Mutations in a minibinder against D-alanine–poly(phosphoribitol) ligase subunit 2

The target is subunit 2 of the bacterial D-alanine–poly(phosphoribitol) ligase, and the binder is a helical protein of 92 residues.

Target sequence: MSDELKDIVLKYVIDEYLEDDSEPITYDTPLISGGIVDSFSMVSLKRFLENKYKISIPDDQATPEAFDSVDKIAVLVKKFTKA

Starting binder: SEEEELIRRARFAKDAIVEILAKEREKAPEELKELYREEMTFSKANYEWYIERGILTEKLLERYVEGNIKFLEKNVSPEVAEEFRRLVERYR

Here is the predicted structure of the unmutated complex.
Amino acid sequence: MSDELKDIVLKYVIDEYLEDDSEPITYDTPLISGGIVDSFSMVSLKRFLENKYKISIPDDQATPEAFDSVDKIAVLVKKFTKA
Amino acid sequence: SEEEELIRRARFAKDAIVEILAKEREKAPEELKELYREEMTFSKANYEWYIERGILTEKLLERYVEGNIKFLEKNVSPEVAEEFRRLVERYR
Repeated sequence: MSDELKDIVLKYVIDEYLEDDSEPITYDTPLISGGIVDSFSMVSLKRFLENKYKISIPDDQATPEAFDSVDKIAVLVKKFTKA
Repeated sequence: SEEEELIRRARFAKDAIVEILAKEREKAPEELKELYREEMTFSKANYEWYIERGILTEKLLERYVEGNIKFLEKNVSPEVAEEFRRLVERYR
């Protein structure tokens, strides 16, 4: 679950936001502060995660800090995912 | 200073995208109103976060402004996207 979640998020970021010849990113690569994920990307990613995991992430928790890496996004998603 | 200019430009861009999307949201189809609200909310939060962290650079600002332009082109119209681009470029 946890590694699979991180891999799903990582793949989404790569597929949607990176060029084919981009340098690899990792689970701890800065996404927001590194300029990889902008506001439109963040809306799309949040909606993707909400639909895939059947969760609702409140705006006050969907912060730039919470989305700044795959690791942090995984923590956020797990917070709202039921056992 | 150059940092103060970047901050002023980021705040202007933040205010511009929020105001444009607020106006467009009022006349948008119901199914797009929440999408526009989300873009407004996250744009505002991210511009403010960059400023608060003191990480703003010319490249980061340009990248984020371009993200707003792409949103407007896809989800609003090319005309509104160009309006935003011109406002931000004039304020340089």

The site on the target comprises the loop from Ile32 to Asp38, the following helix from Ser39 to Glu50, and a neighbouring stretch from Asp59 to Asp68. The binder faces it with its second and third helices and the loop between them. All structures and effects on binding come from a structure prediction model and are plausible estimates, not measurements. Each trial mutates the working design, the best so far, and is compared with it. Target residues are identified as such; all others belong to the binder.

Trial 1, Phe42→Leu/Asn46→Met/Trp49→Arg, is predicted to weaken binding greatly. The original residues line the second helix: Phe42 rests against target Met42, Val43, Lys46 and Ala62, Asn46 meets target Pro64, and Trp49 covers target Ile32, Ser33, Pro64 and Asp68 while hydrogen-bonding to target Glu65. The mutant cannot be placed reliably. Losing both aromatic rings is a likely cause, although the mutations cannot be separated.

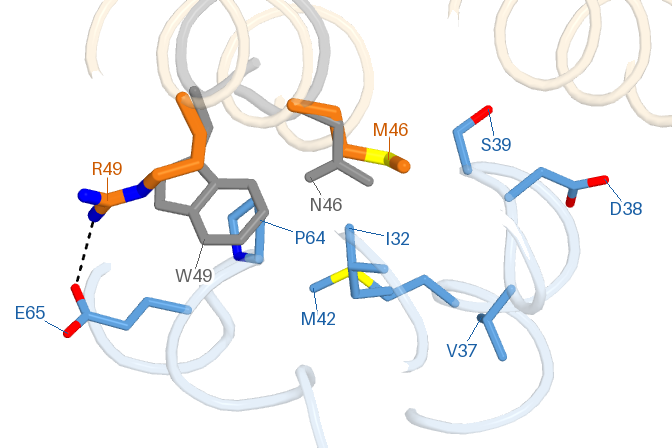
Trp49→Arg and Asn46→Met near target Ile32, Met42, Pro64 and Glu65, with old side chains gray, new ones orange and target residues blue. Throughout, dashed lines are the polar contacts of just the one model drawn; the text goes by what most predictions agree on, which may be fewer bonds.

In trial 2, Glu39→Asp/Asn68→Asp ranks worse. Both aspartates still hydrogen-bond to target Ser39, but the shorter side chain at position 39 loses its close fit against that serine and its bond to the target Phe40 backbone. Added negative charge near target Asp38 may also be unfavorable.

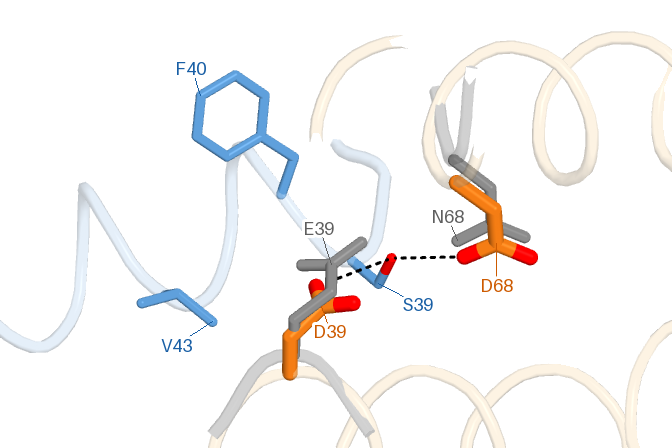
Glu39→Asp and Asn68→Asp with target Ser39, Phe40 and Val43.

Trial 3, Glu38→Asp/Phe42→Met/Tyr64→Arg, is predicted to destabilize the complex severely. Asp38 keeps the salt bridge to target Arg47 but loses the one to target Lys46, and Met42 falls short of target Ala62. On the third helix, Tyr64 lies against target Asp38 and bonds to the target Ser39 backbone, whereas arginine only grazes target Phe40. Any of these losses could contribute.

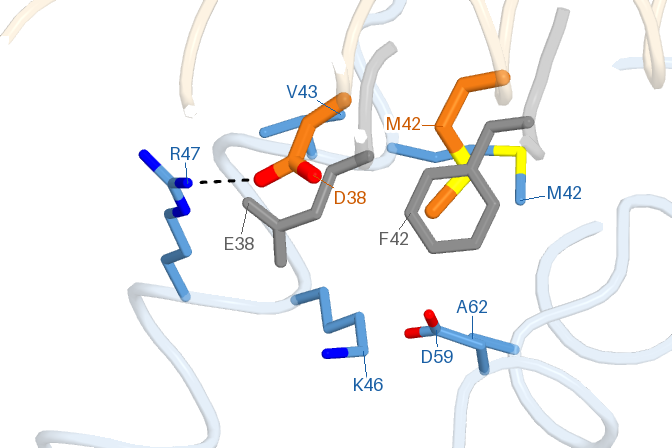
Phe42→Met and Glu38→Asp with target Met42, Val43, Lys46, Arg47 and Ala62.

Arg53→Leu/Asn68→Phe/Phe71→Leu, in trial 4, ranks far worse. Leucine cannot replace the salt bridge from Arg53 to target Glu65, and the Trp49 hydrogen bond to that glutamate also disappears. Phe68 gives up the bond to target Ser39 and joins Leu71 against target Phe40. The new nonpolar contact apparently does not compensate for the combined changes.

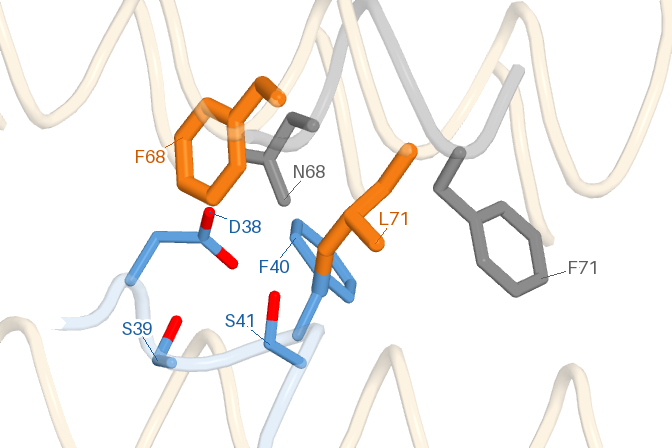
Phe71→Leu and Asn68→Phe with target Asp38, Ser39, Phe40 and Ser41.

Trial 5, Glu39→Leu/Ile55→Gly, is predicted to be strongly deleterious. Leucine cannot form the glutamate's hydrogen bonds to target Ser39 and Phe40, and glycine removes the loop side chain that rests on target Ser33. No dependable bound arrangement emerges, so the contacts offer no explanation. Glycine might make the loop too flexible.

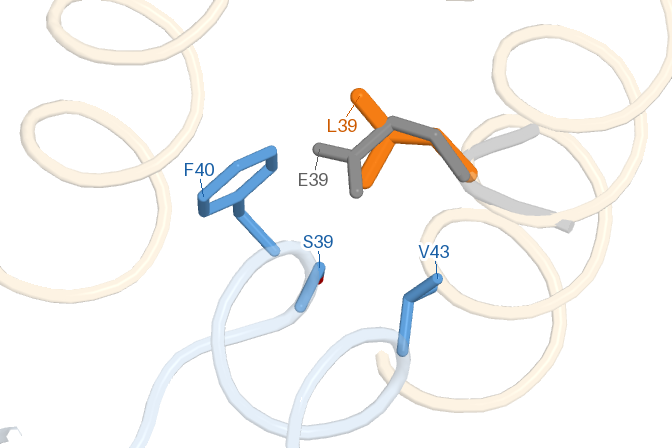
Glu39→Leu with target Ser39, Phe40 and Val43.

In trial 6, Asn46→Gln/Ile55→Ala is predicted to be neutral. Glutamine leaves target Pro64 for target Asp38 and Ser39, bonding to the serine's backbone. Ala55 loses target Ser33, which Leu60 now contacts, and Tyr64 replaces Tyr50 in bonding to the target Ile32 backbone. These exchanges seem to balance, and a large side chain at position 55 appears dispensable here.

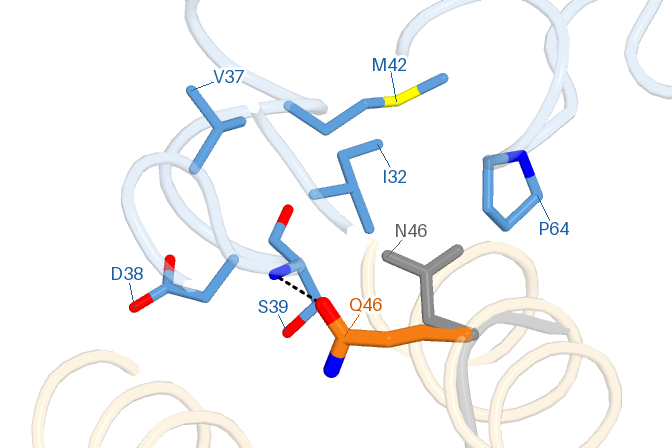
Asn46→Gln with target Ile32, Asp38, Ser39, Met42 and Pro64.

Trial 7, Glu34→Arg/Ala45→Ser, is predicted to weaken binding. Glu34, on the second helix, only brushes target Arg47. Arginine gains a salt bridge to target Glu50 but brings positive charge close to target Lys46, and Glu38 loses contact with target Val43. Ser45, like alanine, scarcely reaches target Pro64, so the charge reversal is the likelier cause.

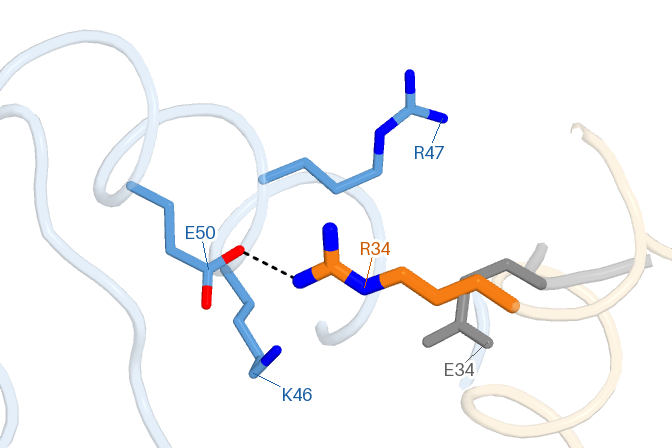
Glu34→Arg with target Lys46, Arg47 and Glu50.

Leu35→Trp/Glu39→Leu, in trial 8, ranks about the same. Tryptophan lies against target Arg47 as leucine does. Leu39 trades hydrogen bonds for nonpolar contact with target Phe40 and Val43, and Ile17 and Leu21 also reach that phenylalanine. Leucine is thus tolerated at position 39 in this setting, which casts suspicion on the glycine, or on the pairing, in trial 5.

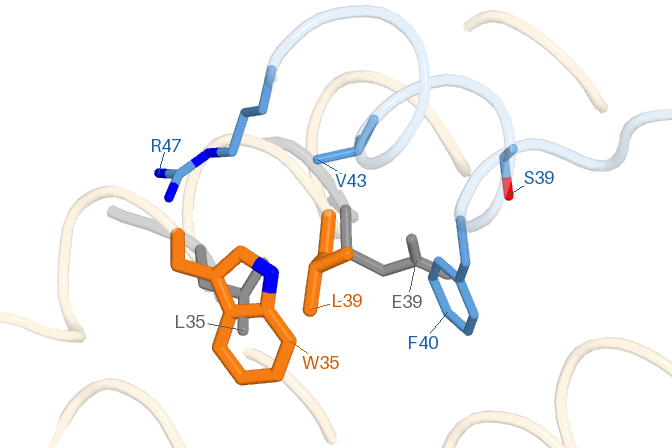
Glu39→Leu and Leu35→Trp with target Ser39, Phe40, Val43 and Arg47.

Trial 9, Glu39→Met/Phe42→Tyr/Leu60→Pro, is predicted to leave binding essentially unchanged. Tyrosine retains the phenylalanine's contacts and adds a hydrogen bond to target Asp59, consistent with a preference for an aromatic ring here. Met39 lies against target Ser39 and Phe40 without hydrogen bonds, and position 60 remains peripheral. Asn46 gains a bond to target Ser39 as Tyr64 loses one.

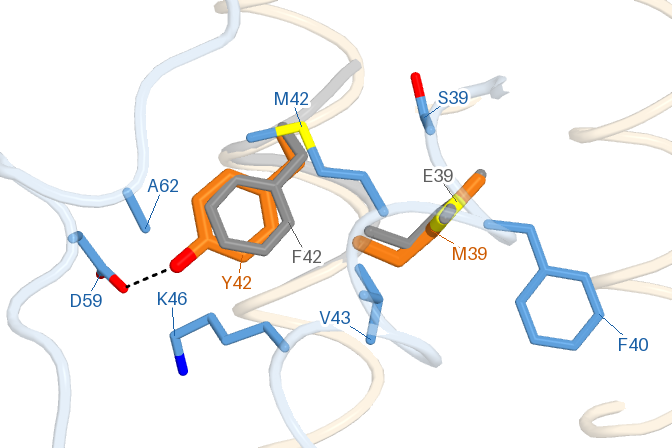
Phe42→Tyr and Glu39→Met with target Ser39, Phe40, Met42, Val43, Lys46, Asp59 and Ala62.

In trial 10, Ala45→Asn/Asn75→Ser is predicted to be neutral. Position 45 stays at the fringe of target Pro64, and Ser75 loses a marginal contact with target Phe40. The Trp49 hydrogen bond to target Glu65 lapses without evident cost, suggesting that the ring's bulk matters more than this bond.

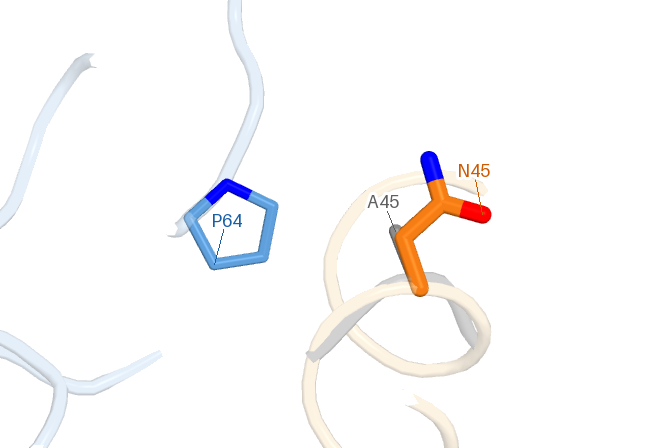
Ala45→Asn with target Pro64.

Trial 11, Leu35→Gln/Arg37→Val, is predicted to destabilize the complex. Gln35 maintains contact with target Arg47, but valine cannot reproduce the salt bridge from Arg37 to target Asp59. Glu38 now lies near that aspartate, and the bridge from Arg53 to target Glu65 is also lost. Poorer charge pairing is a plausible explanation.

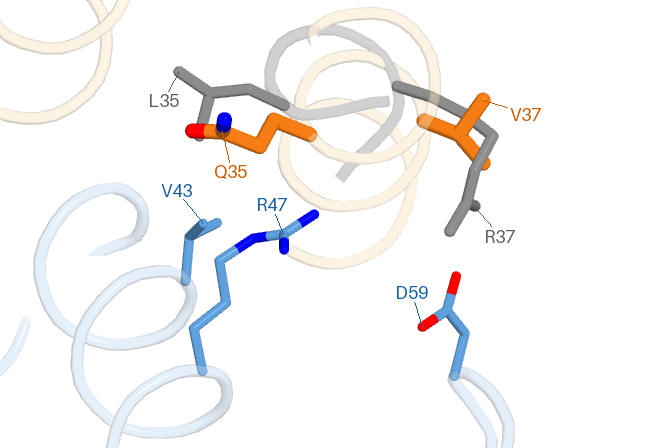
Leu35→Gln and Arg37→Val with target Val43, Arg47 and Asp59.

Arg63→Asn/Lys70→Ala, in trial 12, ranks level with the working design. Arg63, on the third helix, hydrogen-bonds to the backbone of target Gly35 and Ile36; asparagine keeps only the glycine bond. Position 70 hardly engages target Phe40 before or after. A shorter polar group seems sufficient beside this target loop.

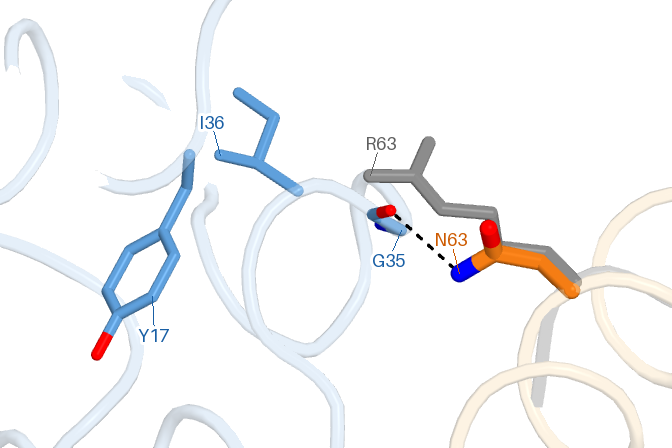
Arg63→Asn with target Tyr17, Gly35 and Ile36.

Trial 13, Glu39→Gln/Asn46→Ile, is predicted to strengthen binding. Where Asn46 meets only target Pro64, isoleucine also reaches target Ile32, Asp38, Ser39 and Met42, apparently filling a largely nonpolar hollow. Gln39 keeps the hydrogen bond to target Ser39 without carrying a charge. Tyr64 loses its target contacts, while Lys70 settles against target Phe40. Neither mutation is tested alone, and both are carried into the new working design.

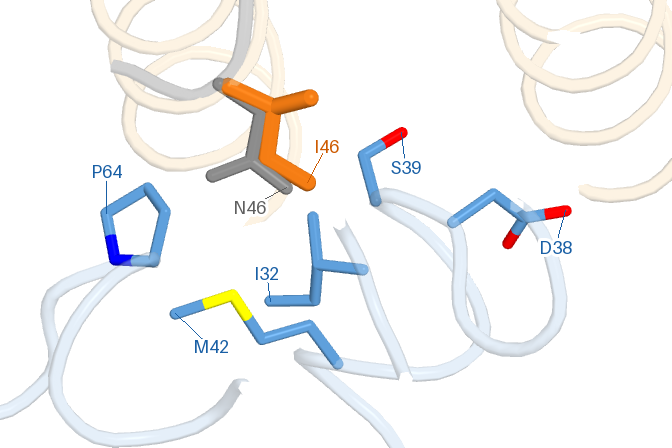
Asn46→Ile with target Ile32, Asp38, Ser39, Met42 and Pro64.

In trial 14, Lys74→Trp/Asn75→Lys ranks about the same. Tryptophan takes over the lysine's contact with target Phe40, and Lys75 engages that ring more fully than asparagine does. Extra bulk on this part of the third helix brings no evident gain, perhaps because Phe71 already covers the ring.

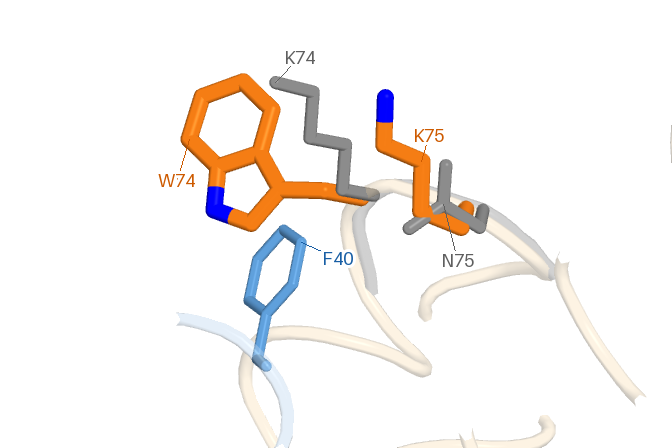
Lys74→Trp and Asn75→Lys with target Phe40.

Trial 15, Glu34→Arg/Arg37→Ser, is predicted to be deleterious. Arg34 faces the like charge of target Arg47, while Ser37 abandons the salt bridge to target Asp59, which Glu38 now approaches. The Tyr50 bond to the target Ile32 backbone is also lost. Together with trials 7 and 11, this suggests that charges along this part of the helix need to complement the target's.

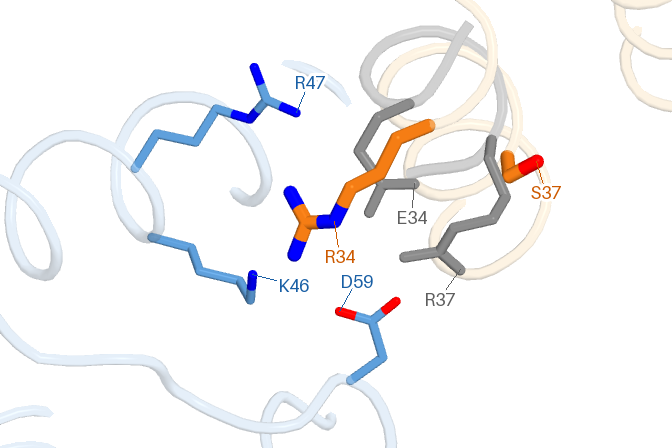
Glu34→Arg and Arg37→Ser with target Lys46, Arg47 and Asp59.

Ile46→Thr/Arg63→Lys/Phe71→Tyr, in trial 16, ranks worse. Threonine, smaller and more polar than isoleucine, only skims target Ser39 and Pro64, and Phe42 shifts toward them and away from target Lys46. Lys63 loses the arginine's bonds to the target loop backbone and its salt bridge to target Asp38. Tyr71 still meets target Phe40. Underfilling at position 46 is a plausible cause, though not an isolated one.

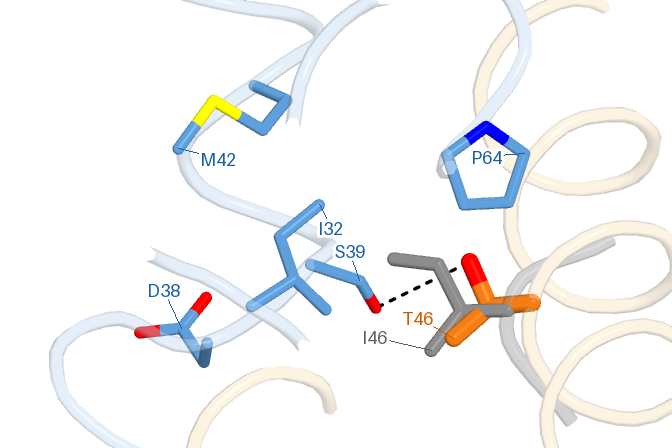
Ile46→Thr with target Ile32, Asp38, Ser39, Met42 and Pro64.

Trial 17, Glu34→Asp/Thr41→Ile/Tyr64→Asn, is predicted to stabilize the complex. Asp34 turns a glancing contact with target Arg47 into a salt bridge, and Ile41 fits against target Asp59 more closely than threonine. Asn64 replaces a tyrosine that has become disengaged, contacting target Asp38 and bonding to the target Ser39 backbone. Asn68 also regains its bond to that serine. The benefit cannot be assigned to one mutation, and all three are retained.

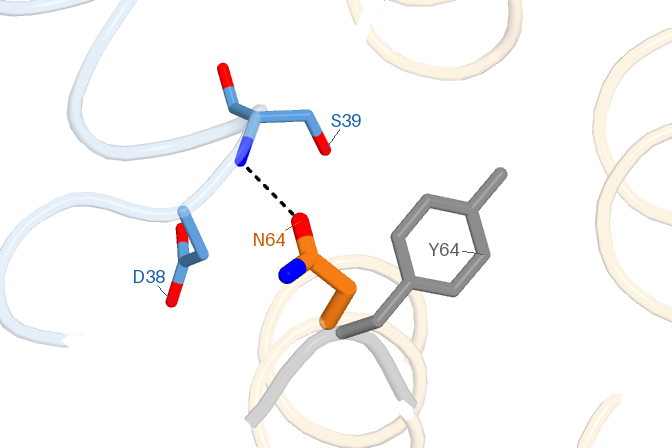
Tyr64→Asn with target Asp38 and Ser39.

The best design overall is that of trial 17, carrying Glu34→Asp/Glu39→Gln/Thr41→Ile/Asn46→Ile/Tyr64→Asn. It ranks far better than the starting binder, and its interface is predicted with confidence.

Final binder: SEEEELIRRARFAKDAIVEILAKEREKAPEELKDLYREQMIFSKAIYEWYIERGILTEKLLERNVEGNIKFLEKNVSPEVAEEFRRLVERYR

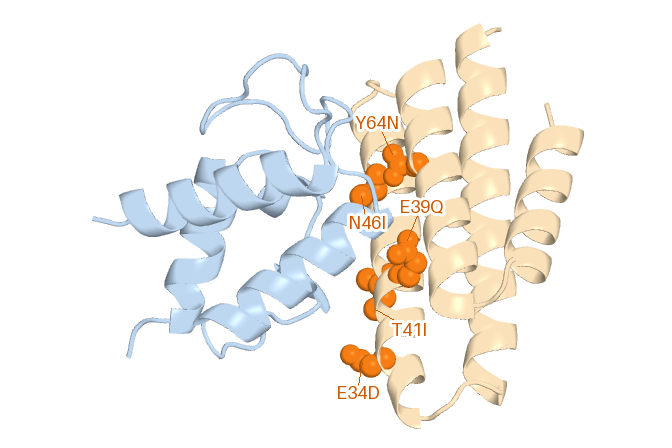
The final complex, with the target pale blue, the binder pale orange and side chains that differ from the start shown as orange spheres.

The predictions favor a nonpolar core on the binder's second helix: an aromatic ring at position 42 against target Met42 and Val43, isoleucine at 46 between target Ile32, Met42 and Pro64, and tryptophan at 49 across target Ile32 and Pro64. Around target Ser39, they favor uncharged hydrogen-bonding side chains, namely Gln39, Ser43, Asn64 and Asn68, although position 39 can tolerate leucine or methionine. At the edges, the preferred design has acidic residues at 34 and 38 facing target Lys46 and Arg47, arginine at 37 and isoleucine at 41 beside target Asp59, arginine at 63 along the target loop, and Phe71 against target Phe40.

Because every trial combines mutations, the cautions are inferences. The predictions disfavor combinations that remove the rings at 42 and 49, put threonine at 46, place arginine at 34 or 64, or remove Arg37. They also disfavor paired aspartates at 39 and 68, glycine at 55 together with leucine at 39, and nonpolar replacements at 53 and 68 made alongside leucine at 71.